# A nanobody against a dual specificity phosphatase

The target is a dual specificity protein phosphatase family protein from Betaproteobacteria.

Target sequence: MSLKTVIFMGRIEAEAEPARSDWAVISLSEWGSETAKLKDGWYAVLRQEFHDIDQEMPDEPYVLFSEDQAREMIRFVETVEANGIDGILVHCRAGISRSAAVAKWIAGRYDLPFPEGYSLYNKHVFRVLLSAENL

Starting nanobody, numbered sequentially along the chain: QVQLVESGGGLVQAGGSLRLSCAASGFTSSIYQVHWYRQAPGKEREWVAAIISLSGDTHYADSVKGRFTISRDNAKNTVYLQMNSLKPEDTAVYYCNVNEQSLSRPFETYWGQGTQVTVSS

Predicted starting complex, target first:
Amino acid sequence: MSLKTVIFMGRIEAEAEPARSDWAVISLSEWGSETAKLKDGWYAVLRQEFHDIDQEMPDEPYVLFSEDQAREMIRFVETVEANGIDGILVHCRAGISRSAAVAKWIAGRYDLPFPEGYSLYNKHVFRVLLSAENL
Amino acid sequence: QVQLVESGGGLVQAGGSLRLSCAASGFTSSIYQVHWYRQAPGKEREWVAAIISLSGDTHYADSVKGRFTISRDNAKNTVYLQMNSLKPEDTAVYYCNVNEQSLSRPFETYWGQGTQVTVSS
Repeated sequence: MSLKTVIFMGRIEAEAEPARSDWAVISLSEWGSETAKLKDGWYAVLRQEFHDIDQEMPDEPYVLFSEDQAREMIRFVETVEANGIDGILVHCRAGISRSAAVAKWIAGRYDLPFPEGYSLYNKHVFRVLLSAENL
Repeated sequence: QVQLVESGGGLVQAGGSLRLSCAASGFTSSIYQVHWYRQAPGKEREWVAAIISLSGDTHYADSVKGRFTISRDNAKNTVYLQMNSLKPEDTAVYYCNVNEQSLSRPFETYWGQGTQVTVSS
């Protein structure tokens, strides 16, 4: 297995991180927000937009993480793993919920370390990834 | 290696306030999260609050929102938990926890030894 590490962080931290040509980035933003200004030189960058919610909010115009976004993300991860990259950096705005869910899924898929007892990850994002990986 | 020193616990009457401190040193990365957890006797460890290293963004458990404030003093490398309007159910050992991340290695997790908070009726 070539993938060695997955990490998750907030947007400001990700923008400050020096790029590594042997690392890929998954960059998560809220719908309609400006994209993160990542440094040049990452192996590959996947960008997606969805809100940090665990369920539909009937009175709010939130965009949930979708099955199509999950399939796209899974294909991206499988492609970068197959190309022998060392790690994946996942970020969202705060680095607590959405990016942690994606990192947890990657860590479970590839038997990588993930913070023991960390429970703050977005449950909807994690559940959709688990469901989609069987397709 | 990250070292964590907690202080500020004690006995306080319901409705009172305490400020916990977590002095941290030895970071090798600018990317880390500082969390407070608590554990009451016979219960599972419960997350309380978090602050993010560069952004300074803060997050709280629902049970403490509006009563607790996490903050940081960069000059002292110290994170605080200001606890107001304390209730007997806030009685617990409070732990400082750091998750440090780096592209050079997997994340590393550090825990303090805990500080007791006791809220009397």

All structures and changes in binding described here are computed predictions, not laboratory measurements.

## CDR2 and the leucine of CDR3

The first variant pairs I52->T with S55->T in the binder's CDR2, and its complex is predicted to be far looser than that of the incumbent, the best design so far. Originally I52 rests against target I96, while S55 touches target I12 and hydrogen-bonds through its backbone to E13. The variant has no reliable modelled pose. Threonine makes position 52 more polar and position 55 bulkier, and either could be responsible.

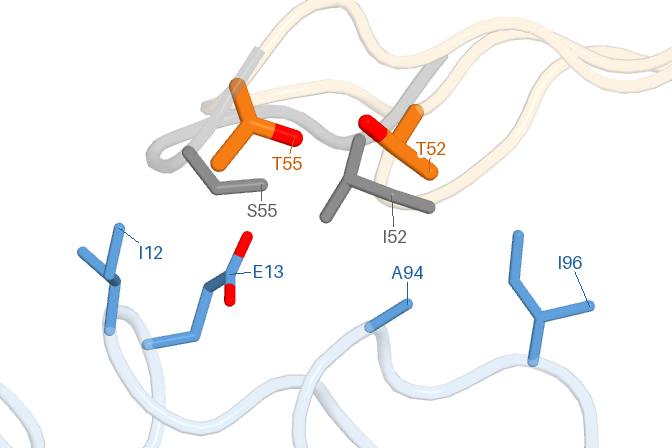
I52->T and S55->T near target I12, E13 and I96, with old side chains gray, new ones orange and target residues blue. Only one of the repeated predictions is pictured each time, with dashes for its possible hydrogen bonds; the description keeps to bonds found in a majority of the models.

In predicted binding, S55->G with L103->K makes the binder far inferior to the incumbent. L103, in CDR3, lies among target I7, E17, R20, W23 and W42, and its backbone hydrogen-bonds to R20. Again the model finds no convincing placement. Lysine may bring a charge into a largely hydrophobic pocket, and glycine may loosen CDR2, but the effects cannot be separated.

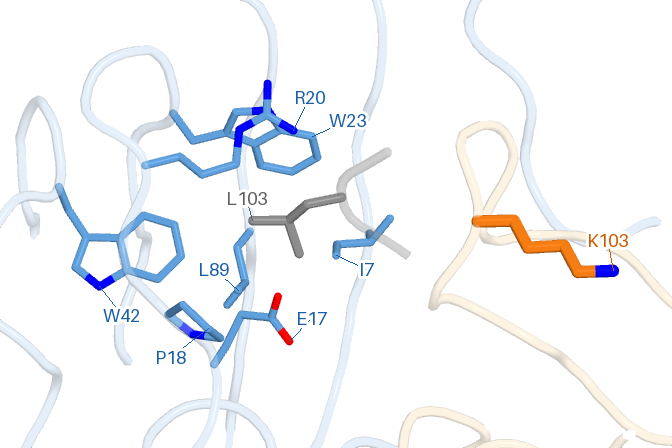
L103->K, laid onto the earlier pose, among target I7, E17, R20, W23 and W42.

## The target's P113–P115 loop and its helix

Carrying P106->Y and F107->M in CDR3, the modelled complex appears more stable, and this variant becomes the incumbent. Tyrosine keeps the proline's contact with target P113. Where phenylalanine lay on target P113, F114 and P115, methionine gives up P113 and reaches I7 and F8, plausibly because its flexible chain can fit between loop and strand. Elsewhere, binder I52 gains target E13 and binder L103 loses target I7. The gain belongs to the pair of mutations.

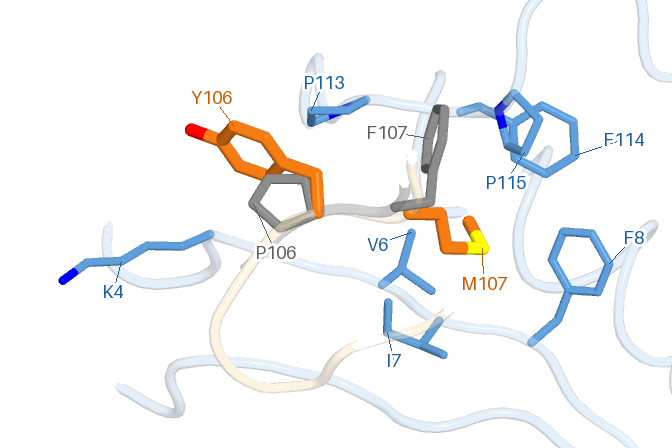
P106->Y and F107->M beside target I7, F8, P113, F114 and P115.

If the binder undergoes L54->S, its complex is expected to form far less readily. This CDR2 leucine leans on E13 in the target's helix and makes a backbone hydrogen bond to it. Serine could in principle keep that bond, yet no dependable pose emerges, which suggests that the leucine's nonpolar bulk matters.

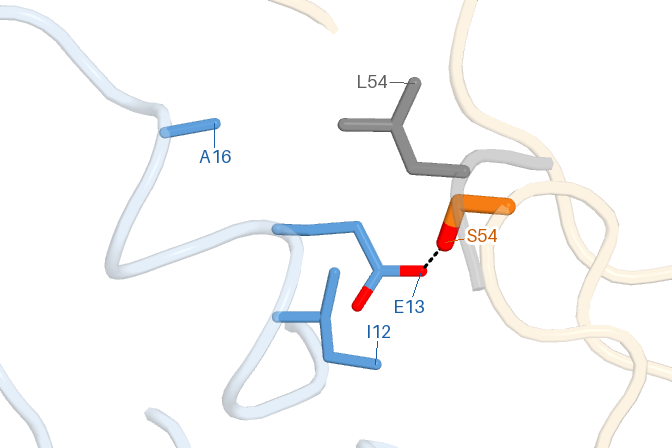
L54->S next to target I12, E13 and A16.

Y106->H seems not to matter for predicted binding, so the incumbent keeps its tyrosine. Histidine trades the packing against target P113 for a hydrogen bond to the backbone of target K4. The two interactions may be of similar worth.

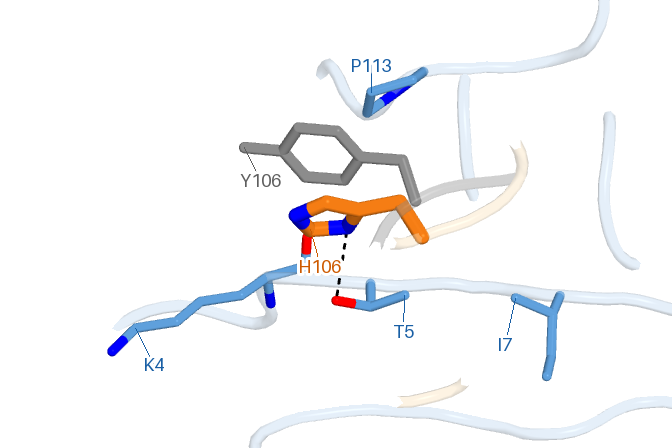
Y106->H near target K4 and P113.

## The W23 pocket and the edge at E13

With L103->N, the complex is predicted to be much looser than the incumbent's. The leucine's seat against target E17, R20, W23 and W42 gives way to an uncertain pose. Asparagine is close to leucine in size, so the likely problem is a polar amide where the tryptophans favor hydrocarbon.

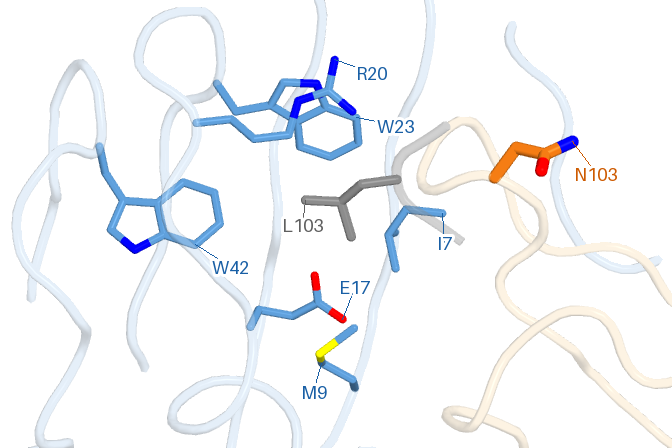
L103->N, laid onto the earlier pose, near target E17, R20, W23 and W42.

S55->N presumably leaves the binder far inferior in computed binding. In the incumbent, S55 touches target I12 and hydrogen-bonds to E13 through both backbone and side chain. With asparagine the model cannot settle on a pose. The longer side chain probably cannot reproduce the close geometry of the hydroxyl.

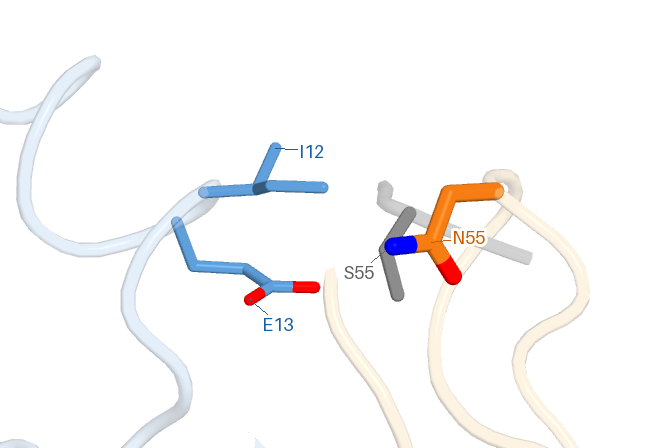
S55->N beside target I12 and E13.

Bearing L103->Y, the predicted complex appears far less stable. Tyrosine keeps target E17, R20 and W23, adds I7 and hydrogen-bonds to E17. However, the contact with W42 and the backbone bond to R20 disappear, and binder T109 leaves target P115. The ring may be too large to sit as leucine does, so this pocket seems to select for shape as well as nonpolar character.

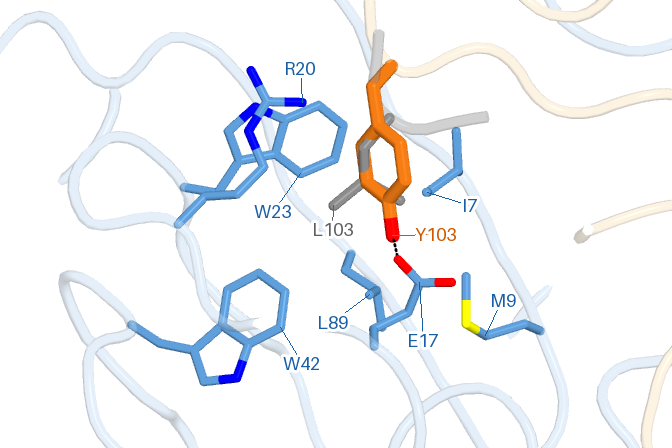
L103->Y among target I7, E17, R20, W23 and W42.

After S53->A in CDR2, the complex is expected to form much less readily. The serine only grazes target E13, and alanine makes no lasting contact. Two other contacts vanish: binder I31 with target E17, and binder I52 with target E13. So slight a direct role hardly explains the result, and the hydroxyl may instead support the loop's shape.

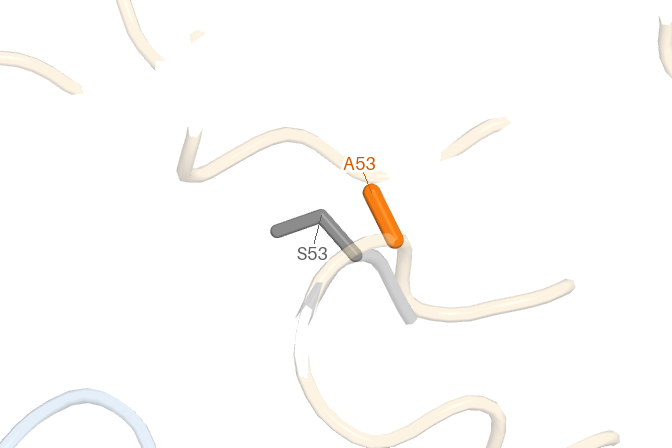
S53->A, with no target residue close enough to be drawn.

## Packing around P115 and along the helix

M107->I seems to hurt predicted binding. Methionine touches target I7, F8, F114 and P115, whereas isoleucine retains only I7 and P115. Binder I31 also loses target E17, and binder T109 loses P115. Isoleucine is amply hydrophobic, but its shorter, branched chain apparently lacks the reach.

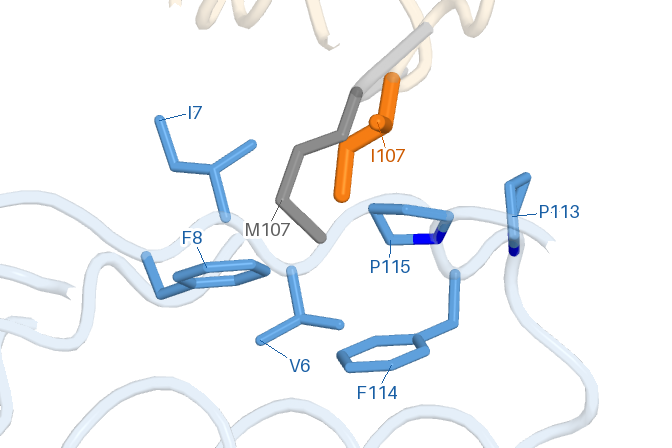
M107->I near target I7, F8, F114 and P115.

The complex with L54->Y is predicted to be far looser than the incumbent's. Tyrosine spreads over target I12, E13 and A16, but the backbone hydrogen bond to E13 is lost, and binder I31 parts from target M9 and E17. The larger ring may push the binder out of register with the helix. Since serine also fares badly here, a mid-sized nonpolar residue looks best suited.

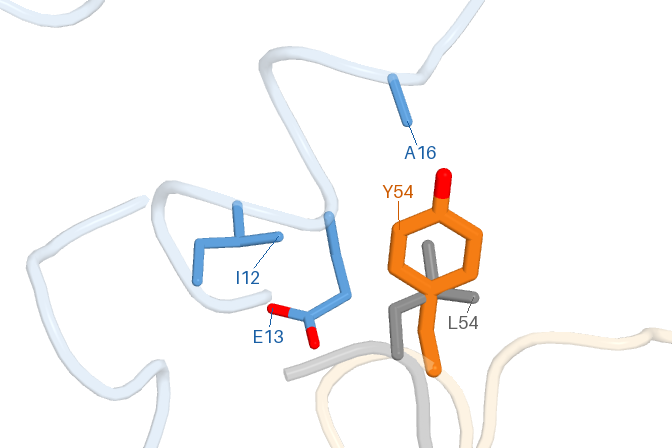
L54->Y against target I12, E13 and A16.

In modelled binding, N99->V in CDR3 makes the binder superior, and the variant takes over as incumbent. Both residues pack against target P115, but valine offers the proline ring a nonpolar surface in place of an amide, which is probably the better match. Binder L103 also regains target I7, hinting that CDR3 as a whole sits more snugly.

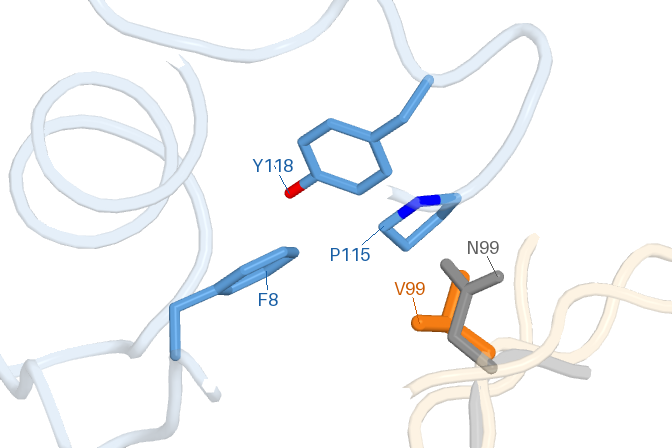
N99->V near target F8, P115 and Y118.

Carrying I52->V and the reversion V99->N, the computed complex appears less stable than the incumbent's. V52 keeps the isoleucine's contacts with target E13 and I96, while N99 merely brushes target P115 and Y118. Binder T109 loses P115, and a new salt bridge between binder D57 and target R93 does not make up the difference. The result agrees with a preference for valine at 99, though a cost at 52 cannot be excluded.

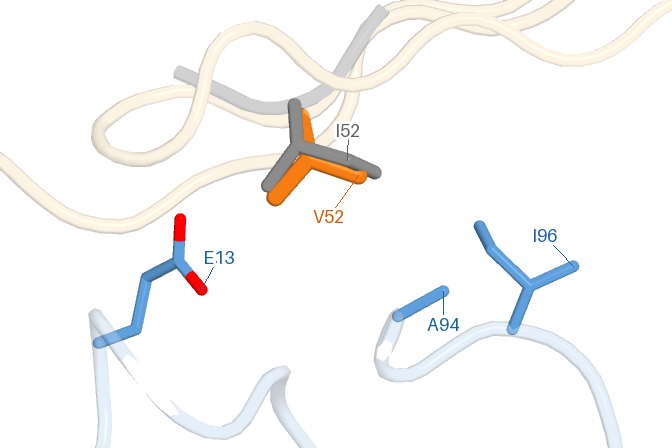
I52->V near target E13, A94 and I96.

If I31->F is made in CDR1, the complex is expected to form far less readily. Isoleucine bridges target M9, E13 and E17, but phenylalanine touches only E13. The flat, rigid ring presumably cannot settle where the compact aliphatic chain does.

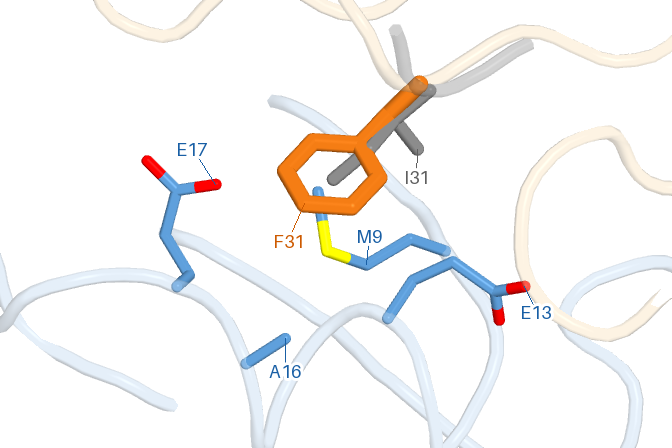
I31->F beside target M9, E13 and E17.

S55->H with T109->K seems to hurt predicted binding severely. The mutations replace the serine bonded to target E13 and the CDR3 threonine resting on target P115, and no trustworthy pose results. Histidine may crowd the helix, as asparagine perhaps does, so the share due to lysine is unknown.

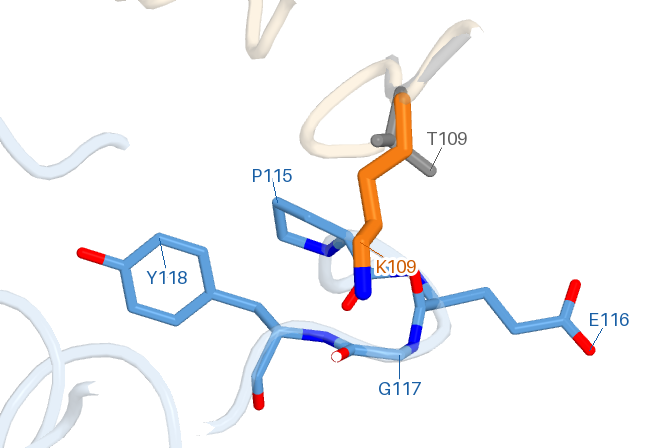
T109->K, laid onto the earlier pose, near target P115, E116 and Y118.

With the reversion M107->F, the complex is predicted to be looser than the incumbent's. Phenylalanine keeps methionine's current contacts with target I7, F8 and P115 and adds F114, but binder L103 loses target I7. The local contacts do not explain the decline, although the stiffer ring may shift the rest of CDR3. This single change suggests that methionine contributed to the earlier gain made together with P106->Y.

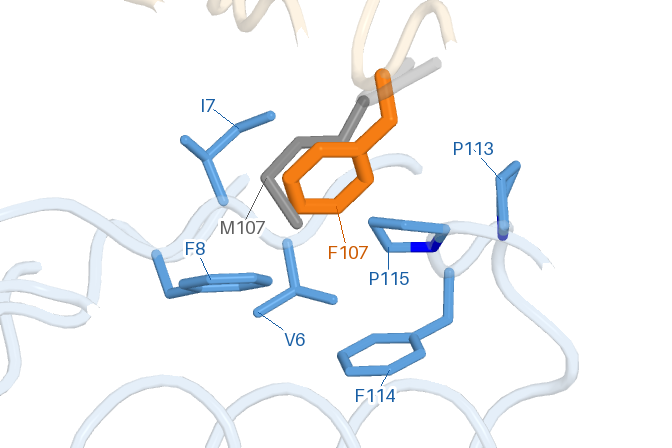
M107->F near target I7, F8, F114 and P115.

## What the target asks of a binder

The best design carries N99->V, P106->Y and F107->M. It is predicted to bind far better than the starting nanobody, with moderate confidence in the modelled interface.

Final sequence: QVQLVESGGGLVQAGGSLRLSCAASGFTSSIYQVHWYRQAPGKEREWVAAIISLSGDTHYADSVKGRFTISRDNAKNTVYLQMNSLKPEDTAVYYCNVVEQSLSRYMETYWGQGTQVTVSS

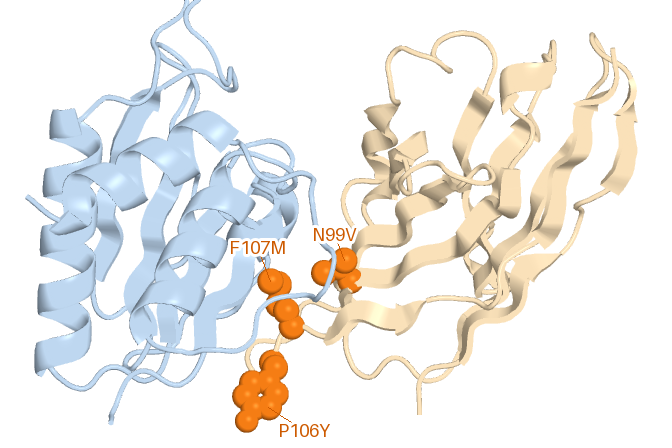
The final complex, with the target pale blue, the binder pale orange and the side chains of N99->V, P106->Y and F107->M as orange spheres.

At the target's helix, the predictions favor the original binder residues: a compact aliphatic I31, a mid-sized nonpolar L54, and a small S55 that hydrogen-bonds to target E13, with S53 apparently supporting the loop. In the pocket by target W23 and W42, they favor leucine at 103 and its backbone bond to target R20. Binder Q33, W47, H59 and Q101 also touch the target but are untested, and I52 is changed only alongside other mutations.

The predicted gains lie around the target's P113–P115 loop and the nearby strand. This surface favors a small nonpolar valine at binder position 99 and a long, flexible methionine at 107, while 106 accepts tyrosine or histidine.

The predictions argue against aromatic rings at 31, 54, 103 and 107, against smaller or similar-sized polar residues at 54 and 103, and against enlarging S55 or removing the hydroxyl of S53. Extra contacts are a poor guide when they come at the expense of the backbone hydrogen bonds to target E13 and R20.